# Mutational analysis of an antibody Fv designed against 3-oxoacyl-[acyl-carrier-protein] reductase

Target sequence: MNQKYVALVTGANRGIGYSIAKQLIAAGIDVIGTYYTNEAEAQAAKTALSTDTAKLRMLKLDISDYTTFATFTA

Starting Fv: VH: EVQLVESGGGLVQPGGSLRLSCAASGFSLNDNDMHWVRQAPGKGLEWVASISLLMETISYADSVKGRFTISADTSKNTAYLQMNSLRAEDTAVYYCARDTMYVELGIVTQFMAYWGQGTLVTVSS VL: DIQMTQSPSSLSASVGDRVTITCRASQSVDNLLAWYQQKPGKAPKLLIYSASNLESGVPSRFSGSRSGTDFTLTISSLQPEDFATYYCQQRFVDPLTFGQGTKVEIK

Structure prediction before any mutation:
């Protein structure tokens, strides 16, 4: 039975965020990763890291769309 | 400001079809999950369908599978519920709703924080 | 499917009363439980998310708690604007399911 929990990883398109997202996906945990501007790099991360059992999905951080999150704490 | 406006309700005969629209403003459907929830007259709330463009998932209540289709048109920022093979028991006010993401300790949960005004669908001979 | 059973189905109370509404899940939903308020002719309004967290803008007289699969919504001092129907909803697994509702009426 799949739970409705998803991990949030900031800056998942590169660097430390990418590495964290990779490890969570490998552990079978779905991830929402964020990026600022580099959509191509975000799409590449999604494709490279997603598996049949856990998926990475990339959310662009845009200050004008802040209503997506009720609260955001790192 | 987040707003959701449903339209397309009306009177339809059993076996007929109807398409509901949920026009969204103040946010993008690409990033925000959407639901249809209905309420028969004098009755409680019943979840109907969900779409997440972000997670690339769609789900339906068993009572509507094969008859209803949820979709979205991102160019119009509008979600739809195509209702086919309508039955008397589908008579209800249909609400669209949007999730808000709540984040605690790196975990995302979602709950329906924004709702439209509803649109009435009546299925009757 | 997870059934959500609310009790009572309705209650009458006076302004100032402490009101308690319960919701039982037929199996574990962790803390992925919401409470909604609905007034006649209006859409539901989210009150409590994740069993016990107060949604922004909701008065502090509302609170939620969990004991296993039993969830409680409490209104510490009922106000005239609180006469409404209340629904719980689980978000643990599809299909998403609501309780049947509890109508709170003025005595």

The target is an Acetobacteraceae 3-oxoacyl-[acyl-carrier-protein] reductase, possibly only one domain of it. Binder residues carry H: or L: for the heavy or light chain, target residues have no prefix, and numbering is sequential along each chain.

In the starting complex, CDR-H3 forms backbone hydrogen bonds with V6, L8, T68 and A70, and rests nonpolar side chains against the strand residues V6, L8, I32 and F69. CDR-H2 meets the basic K46 and R57, while the light chain covers the N-terminal loop around Y5.

Each candidate is compared with its parent, the best design so far. All structures, gains and losses described here are computational estimates, not measurements.

## H:G106V and L:F92E

Combining H:G106V with L:F92E is predicted to be strongly deleterious. In the parent, H:G106 pairs with the L8 backbone and L:F92 lies against Q3. A branched valine may strain CDR-H3, but the candidate has no reliable binding pose to confirm this.

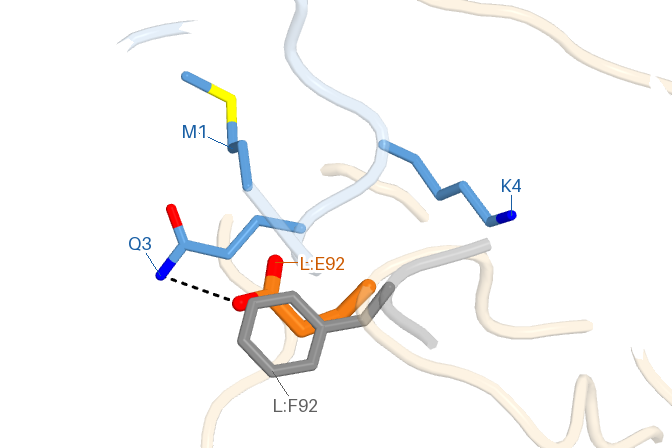
L:F92E near M1, Q3 and K4, with the old side chain gray, the new one orange and target residues blue. Here and below, any dashes link polar atoms that lie close in one sampled model; a bond that most other predictions lack is treated as absent in the text.

## H:G106D and L:D30G

Predicted affinity falls with H:G106D and L:D30G. The aspartate keeps the backbone bond to L8, so that bond does not require glycine. L:G30 gives up the packing against Y5, a plausible source of the loss.

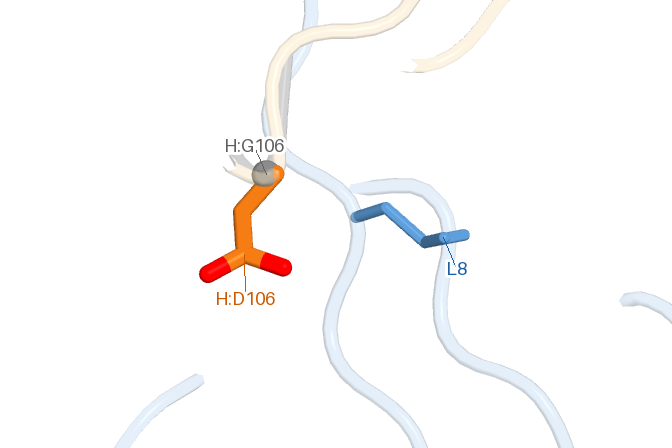
H:G106D beside L8.

## H:L54I and H:I107D

The modelled interface deteriorates sharply with H:L54I and H:I107D. The parent sets H:L54 against I32 and R57, and H:I107 against Y5. The new placement is uncertain, though exchanging a nonpolar contact for a charge is probably costly.

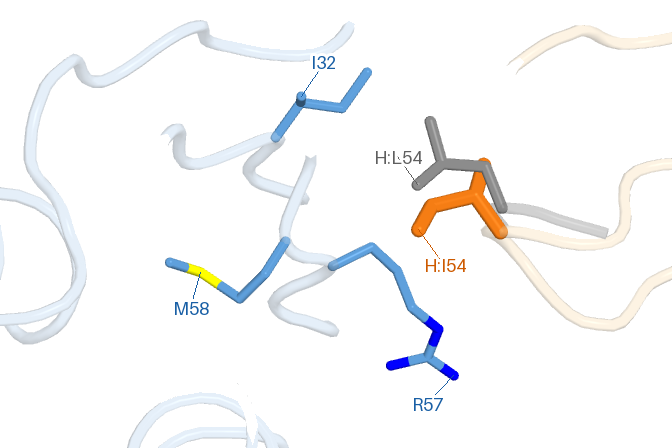
H:L54I overlaid on the parent's pose, near I32, R57 and M58.

## H:M101I and L:D30G

With H:M101I and L:D30G, predicted affinity falls steeply. H:M101 normally contacts I32, T68 and F69 while its backbone bonds to T68 and A70. The shorter, branched isoleucine may fit poorly, adding to the likely loss of the L:D30 contact with Y5, but no dependable pose emerges.

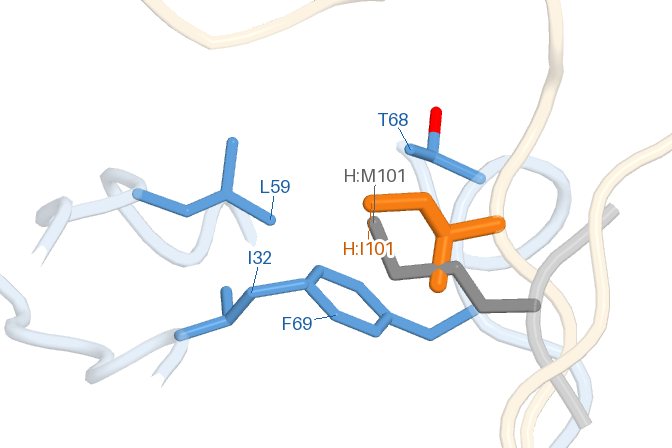
H:M101I among I32, L59, T68 and F69.

## L:R91Y and L:D94G

The pair L:R91Y and L:D94G is predicted to be highly deleterious. Neither original residue holds a steady target contact, and the candidate cannot be placed with confidence, so contacts do not explain the result.

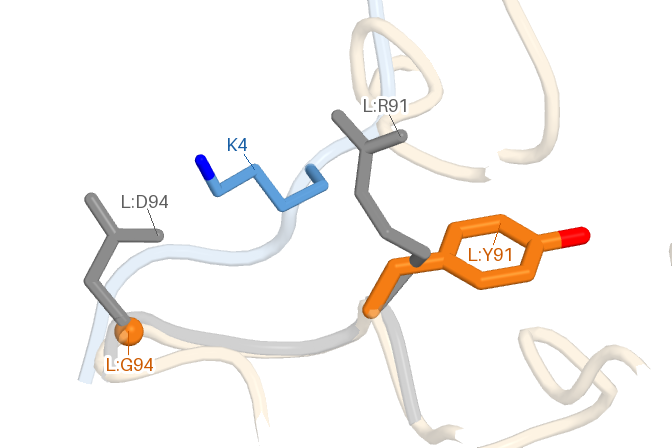
L:R91Y and L:D94G overlaid on the parent's pose, with K4.

## H:M55Y and H:V103N

H:M55Y with H:V103N produces a large fall in predicted affinity. In the parent, H:M55 touches R57 and H:V103 sits against L8 and F69. That hydrophobic patch probably suits a polar amide poorly, although the new geometry is unresolved.

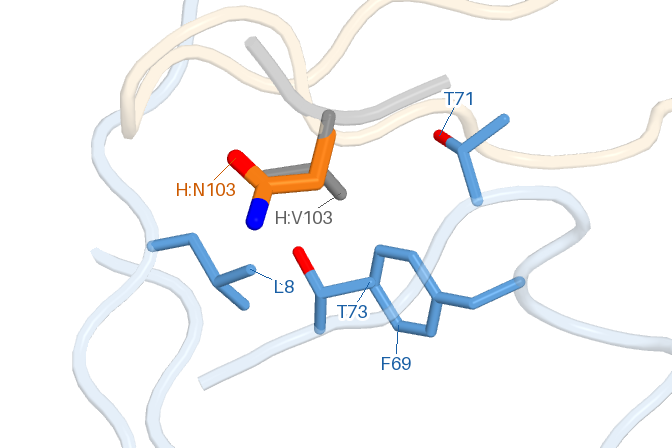
H:V103N near L8, F69, T71 and T73.

## H:T100N and L:D30N

H:T100N and L:D30N are together predicted to be deleterious. H:N100 still meets A70, but L:N30 only grazes Y5, and H:N32 loses its packing with T68. Looser contact at both loops may account for the decline.

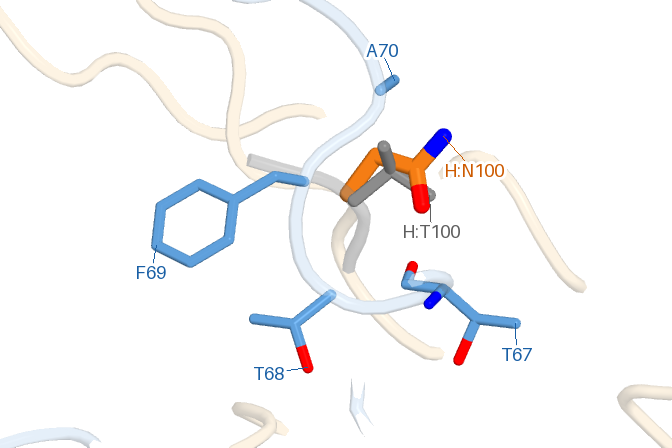
H:T100N alongside T67, T68, F69 and A70.

## H:D31A and L:N31D

Predicted affinity rises with H:D31A and L:N31D, and this candidate becomes the parent. Alanine removes a negative charge near D65, plausibly relieving repulsion, and only brushes L59 and T68. L:D31 loses the asparagine's hydrogen bond to Y5. Elsewhere, H:L54 gains packing with L59 and H:E56 with R57, and the H:N32 hydrogen bond shifts to the T68 backbone.

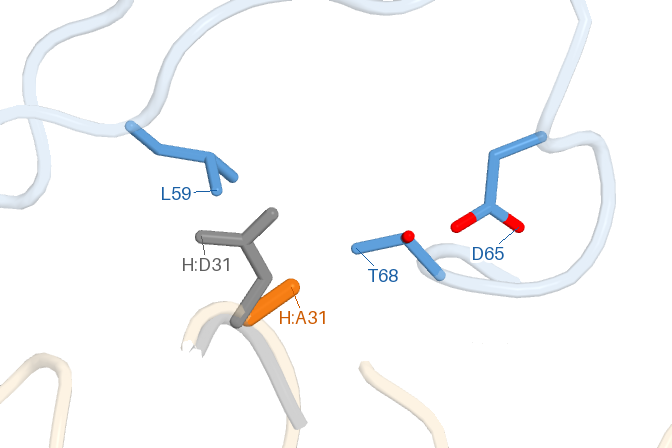
H:D31A near L59, D65 and T68.

## H:Y102F and L:V93P

H:Y102F with L:V93P is predicted to be beneficial, and both mutations are retained. The ring stays against A70 without its hydroxyl, while neither L:V93 nor L:P93 steadily contacts the target. The contacts leave the gain unexplained; easier ring burial or a stiffer CDR-L3 are possibilities.

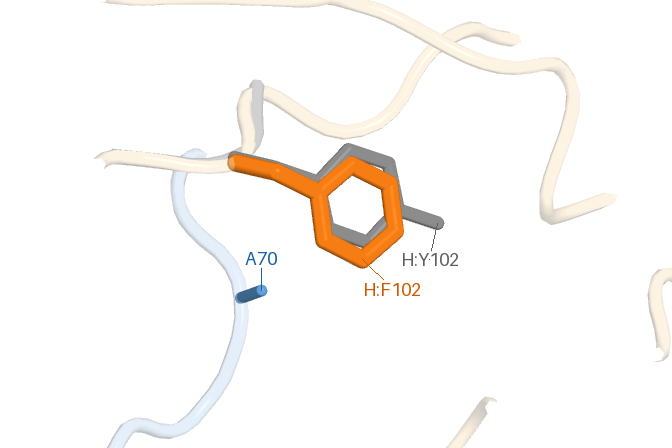
H:Y102F beside A70.

## H:V103F and H:G106W

With H:V103F and H:G106W, the modelled interface deteriorates markedly. H:F103 leaves L8 and F69 for F72, suggesting that it is too large for the valine's site. H:W106 keeps the backbone bond to L8, but H:N32 loses its bond to the T68 backbone.

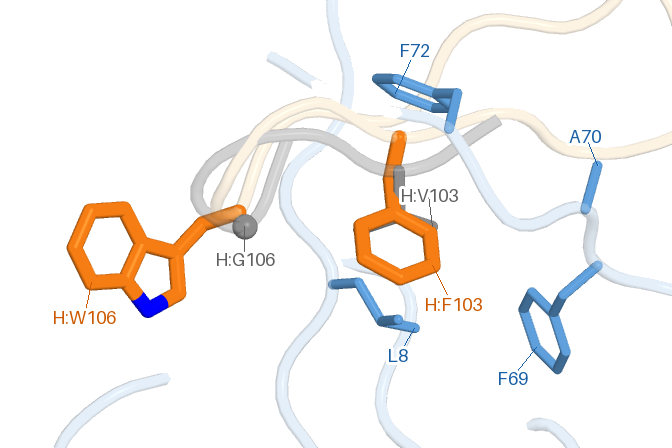
H:V103F and H:G106W with L8, F69, A70 and F72.

## H:L54Q and H:V108I

Predicted affinity falls substantially with H:L54Q and H:V108I. Glutamine still touches R57 but loses I32 and L59, and the salt bridge from H:E56 to R57 disappears. H:I108 retains the valine's contacts and adds I32, making the polar mutation in CDR-H2 the likelier cause.

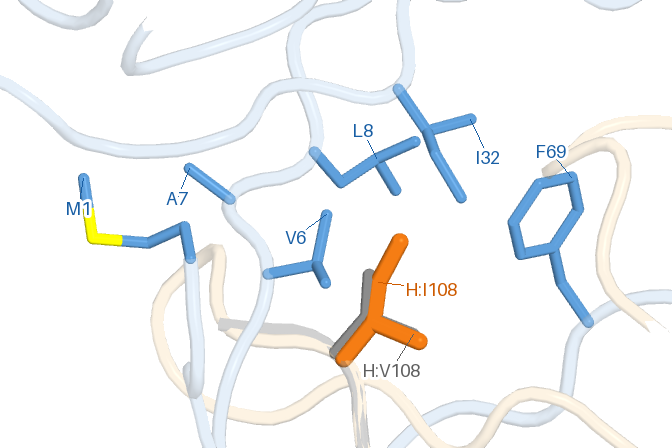
H:V108I near V6, L8, I32 and F69.

## H:F102R and L:L32P

H:F102R plus L:L32P is predicted to be severely deleterious. Arginine abandons A70 and scarcely reaches T71, while proline loses the leucine's packing with K4 and Y5. Y5 also loses its H:T109 contact and its hydrogen bond with L:D30, consistent with a disturbed CDR-L1.

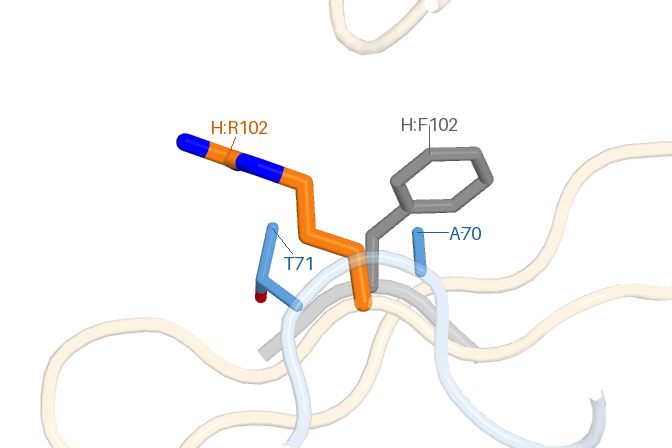
H:F102R near A70 and T71.

## H:V103A and L:L32Q

The modelled interface deteriorates with H:V103A and L:L32Q. Alanine keeps L8 and gains backbone bonds to T71 and T73, but no longer reaches F69. Glutamine disengages from K4 and Y5, and the salt bridge from L:D30 to K4 breaks. The added hydrogen bonds apparently fail to offset these losses.

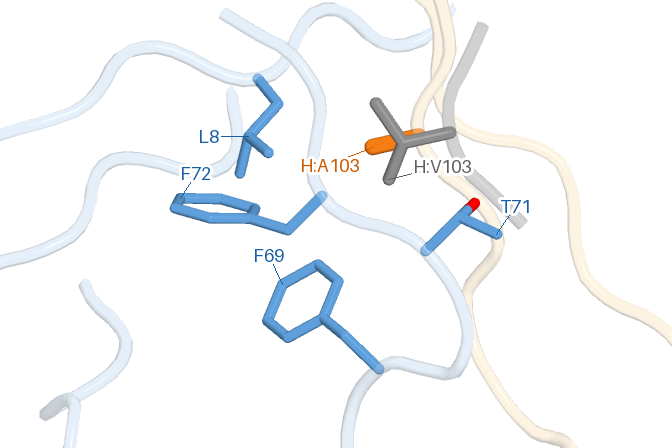
H:V103A with L8, F69, T71 and F72.

## H:D33E and L:Y49F

The modelled interface improves with H:D33E and L:Y49F, giving a new parent. H:E33 drops a marginal contact with M1, while the framework residue L:F49 packs against F72, as the tyrosine did not. L:N53 also meets F72, and H:V103 and H:E104 gain hydrogen bonds to the backbones of F72 and A74, respectively. A less polar ring may help this C-terminal loop settle against the Fv.

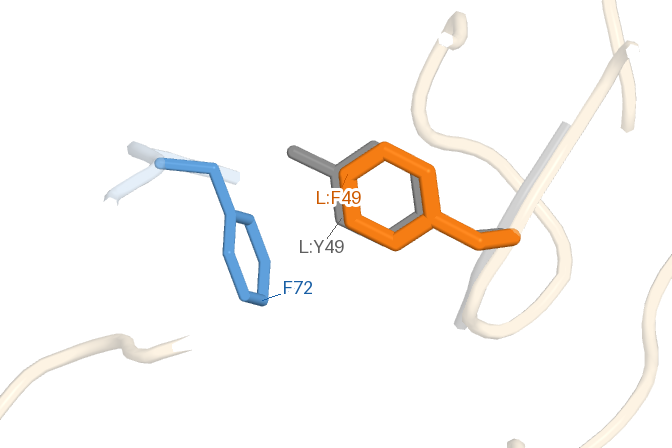
L:Y49F beside F72.

## H:N32G and H:E104Y

Introducing H:N32G and H:E104Y makes predicted affinity fall sharply. Glycine forfeits the asparagine's packing and hydrogen bonds with T68. Tyrosine covers F72, T73 and A74 but lacks the glutamate's bond to the A74 backbone. New bonds from H:R98 to T68 and H:T100 to T67 seem insufficient compensation.

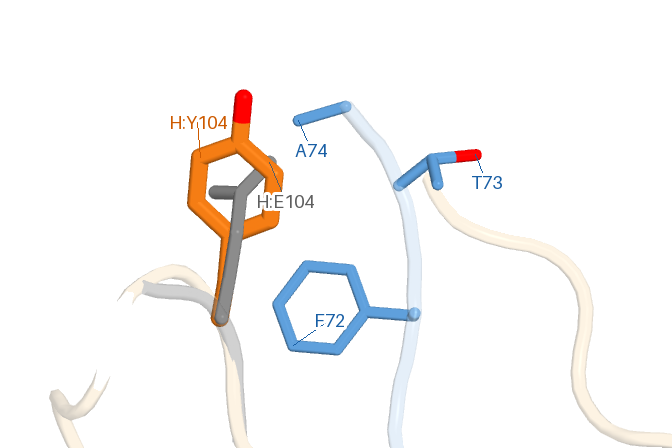
H:E104Y alongside F72, T73 and A74.

## H:Y114M and L:L32Y

H:Y114M and L:L32Y together are predicted to be strongly deleterious. Methionine loses only a glancing contact with T67. L:Y32 keeps K4 but not Y5, perhaps because its ring fits the leucine's space poorly, and H:V103 loses its backbone bond to F72.

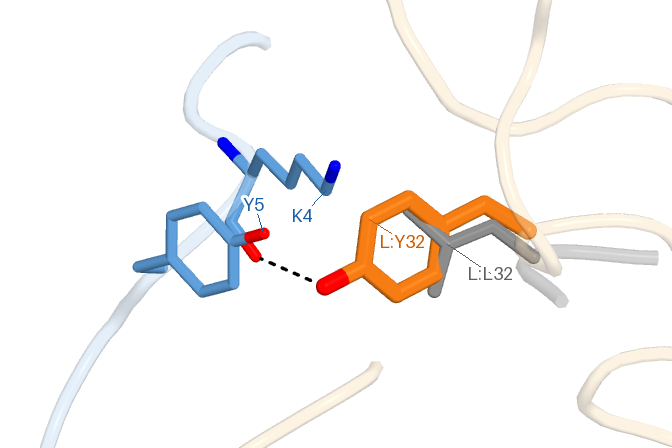
L:L32Y with K4 and Y5.

## L:S50P and L:N53R

With L:S50P and L:N53R, predicted affinity falls. Both positions lose contact with F72, which was slight for the serine, and arginine merely skims A70. H:F102 also releases F72, and H:V103 loses its backbone bonds to A70 and F72, suggesting that CDR-L2 helps hold this segment against CDR-H3.

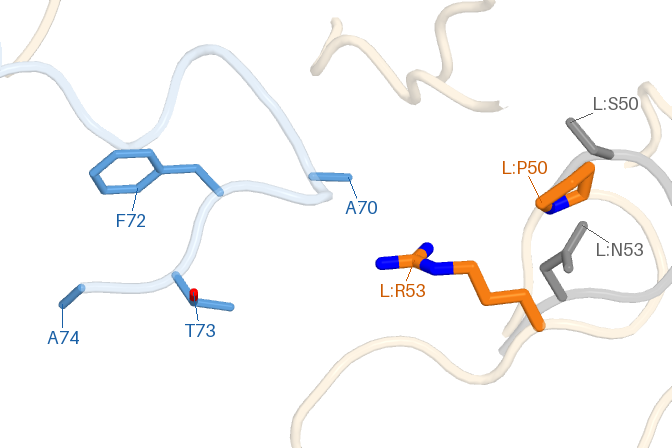
L:S50P and L:N53R with A70, F72, T73 and A74.

## H:V103I and L:F49Y

H:V103I with the reversion L:F49Y is predicted to be deleterious. Isoleucine preserves the valine's contacts and adds T71. The restored tyrosine hardly reaches F72, H:F102 loses that ring, and H:E104 loses its bond to A74. This supports a preference for L:F49, although no candidate isolates it.

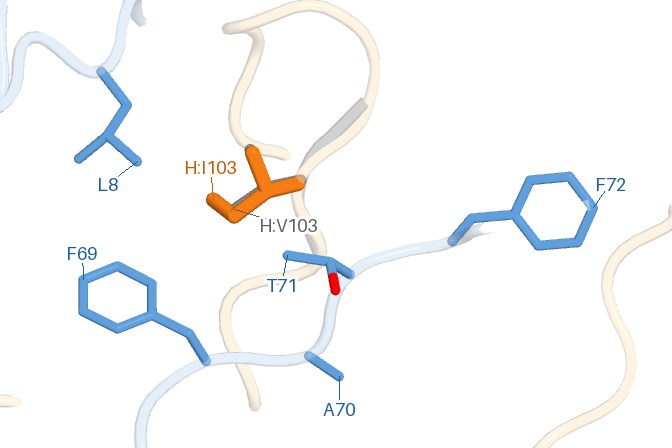
H:V103I among L8, F69, A70, T71 and F72.

## Final design and target preferences

The best design carries H:D31A, H:D33E, H:Y102F, L:N31D, L:Y49F and L:V93P, and its confidently modelled interface is a large improvement on the start.

Final Fv: VH: EVQLVESGGGLVQPGGSLRLSCAASGFSLNANEMHWVRQAPGKGLEWVASISLLMETISYADSVKGRFTISADTSKNTAYLQMNSLRAEDTAVYYCARDTMFVELGIVTQFMAYWGQGTLVTVSS VL: DIQMTQSPSSLSASVGDRVTITCRASQSVDDLLAWYQQKPGKAPKLLIFSASNLESGVPSRFSGSRSGTDFTLTISSLQPEDFATYYCQQRFPDPLTFGQGTKVEIK

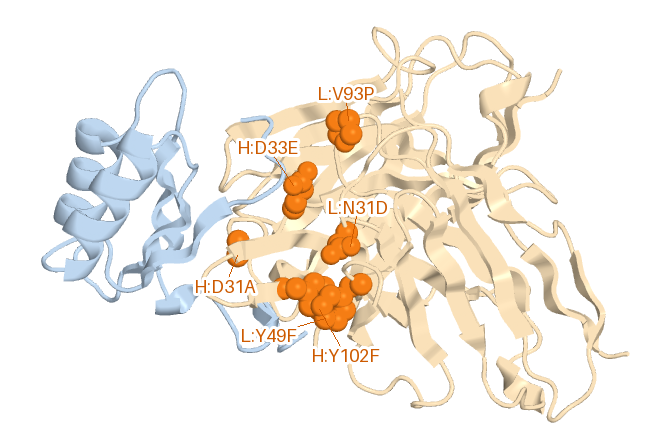
The final complex, with the target pale blue, the binder pale orange and mutated side chains as orange spheres.

Because mutations come in pairs, single-position preferences are inferences. The predictions favor a CDR-H3 that pairs its backbone with the target through H:M101, H:V103, H:G106 and H:V108. Its side chains should be nonpolar and closely fitted: methionine at H:101, valine at H:103 against L8 and F69, and a hydrophobic residue at H:108, with glycine kept at H:106.

Around this core, they favor phenylalanines at H:102 and L:49 against F72, leucine at H:54 against I32 and L59, and aliphatic L:L32 and H:I107 against Y5. The preferred polar partners are H:N32 for T68, H:E104 for the A74 backbone, and acidic H:E56 and L:D30 opposite the target's basic residues.

The predictions argue against a negative charge near D65, polar groups on the hydrophobic patches, extra bulk at H:103, H:106 or L:32, and mutations that loosen the hold on Y5 or F72.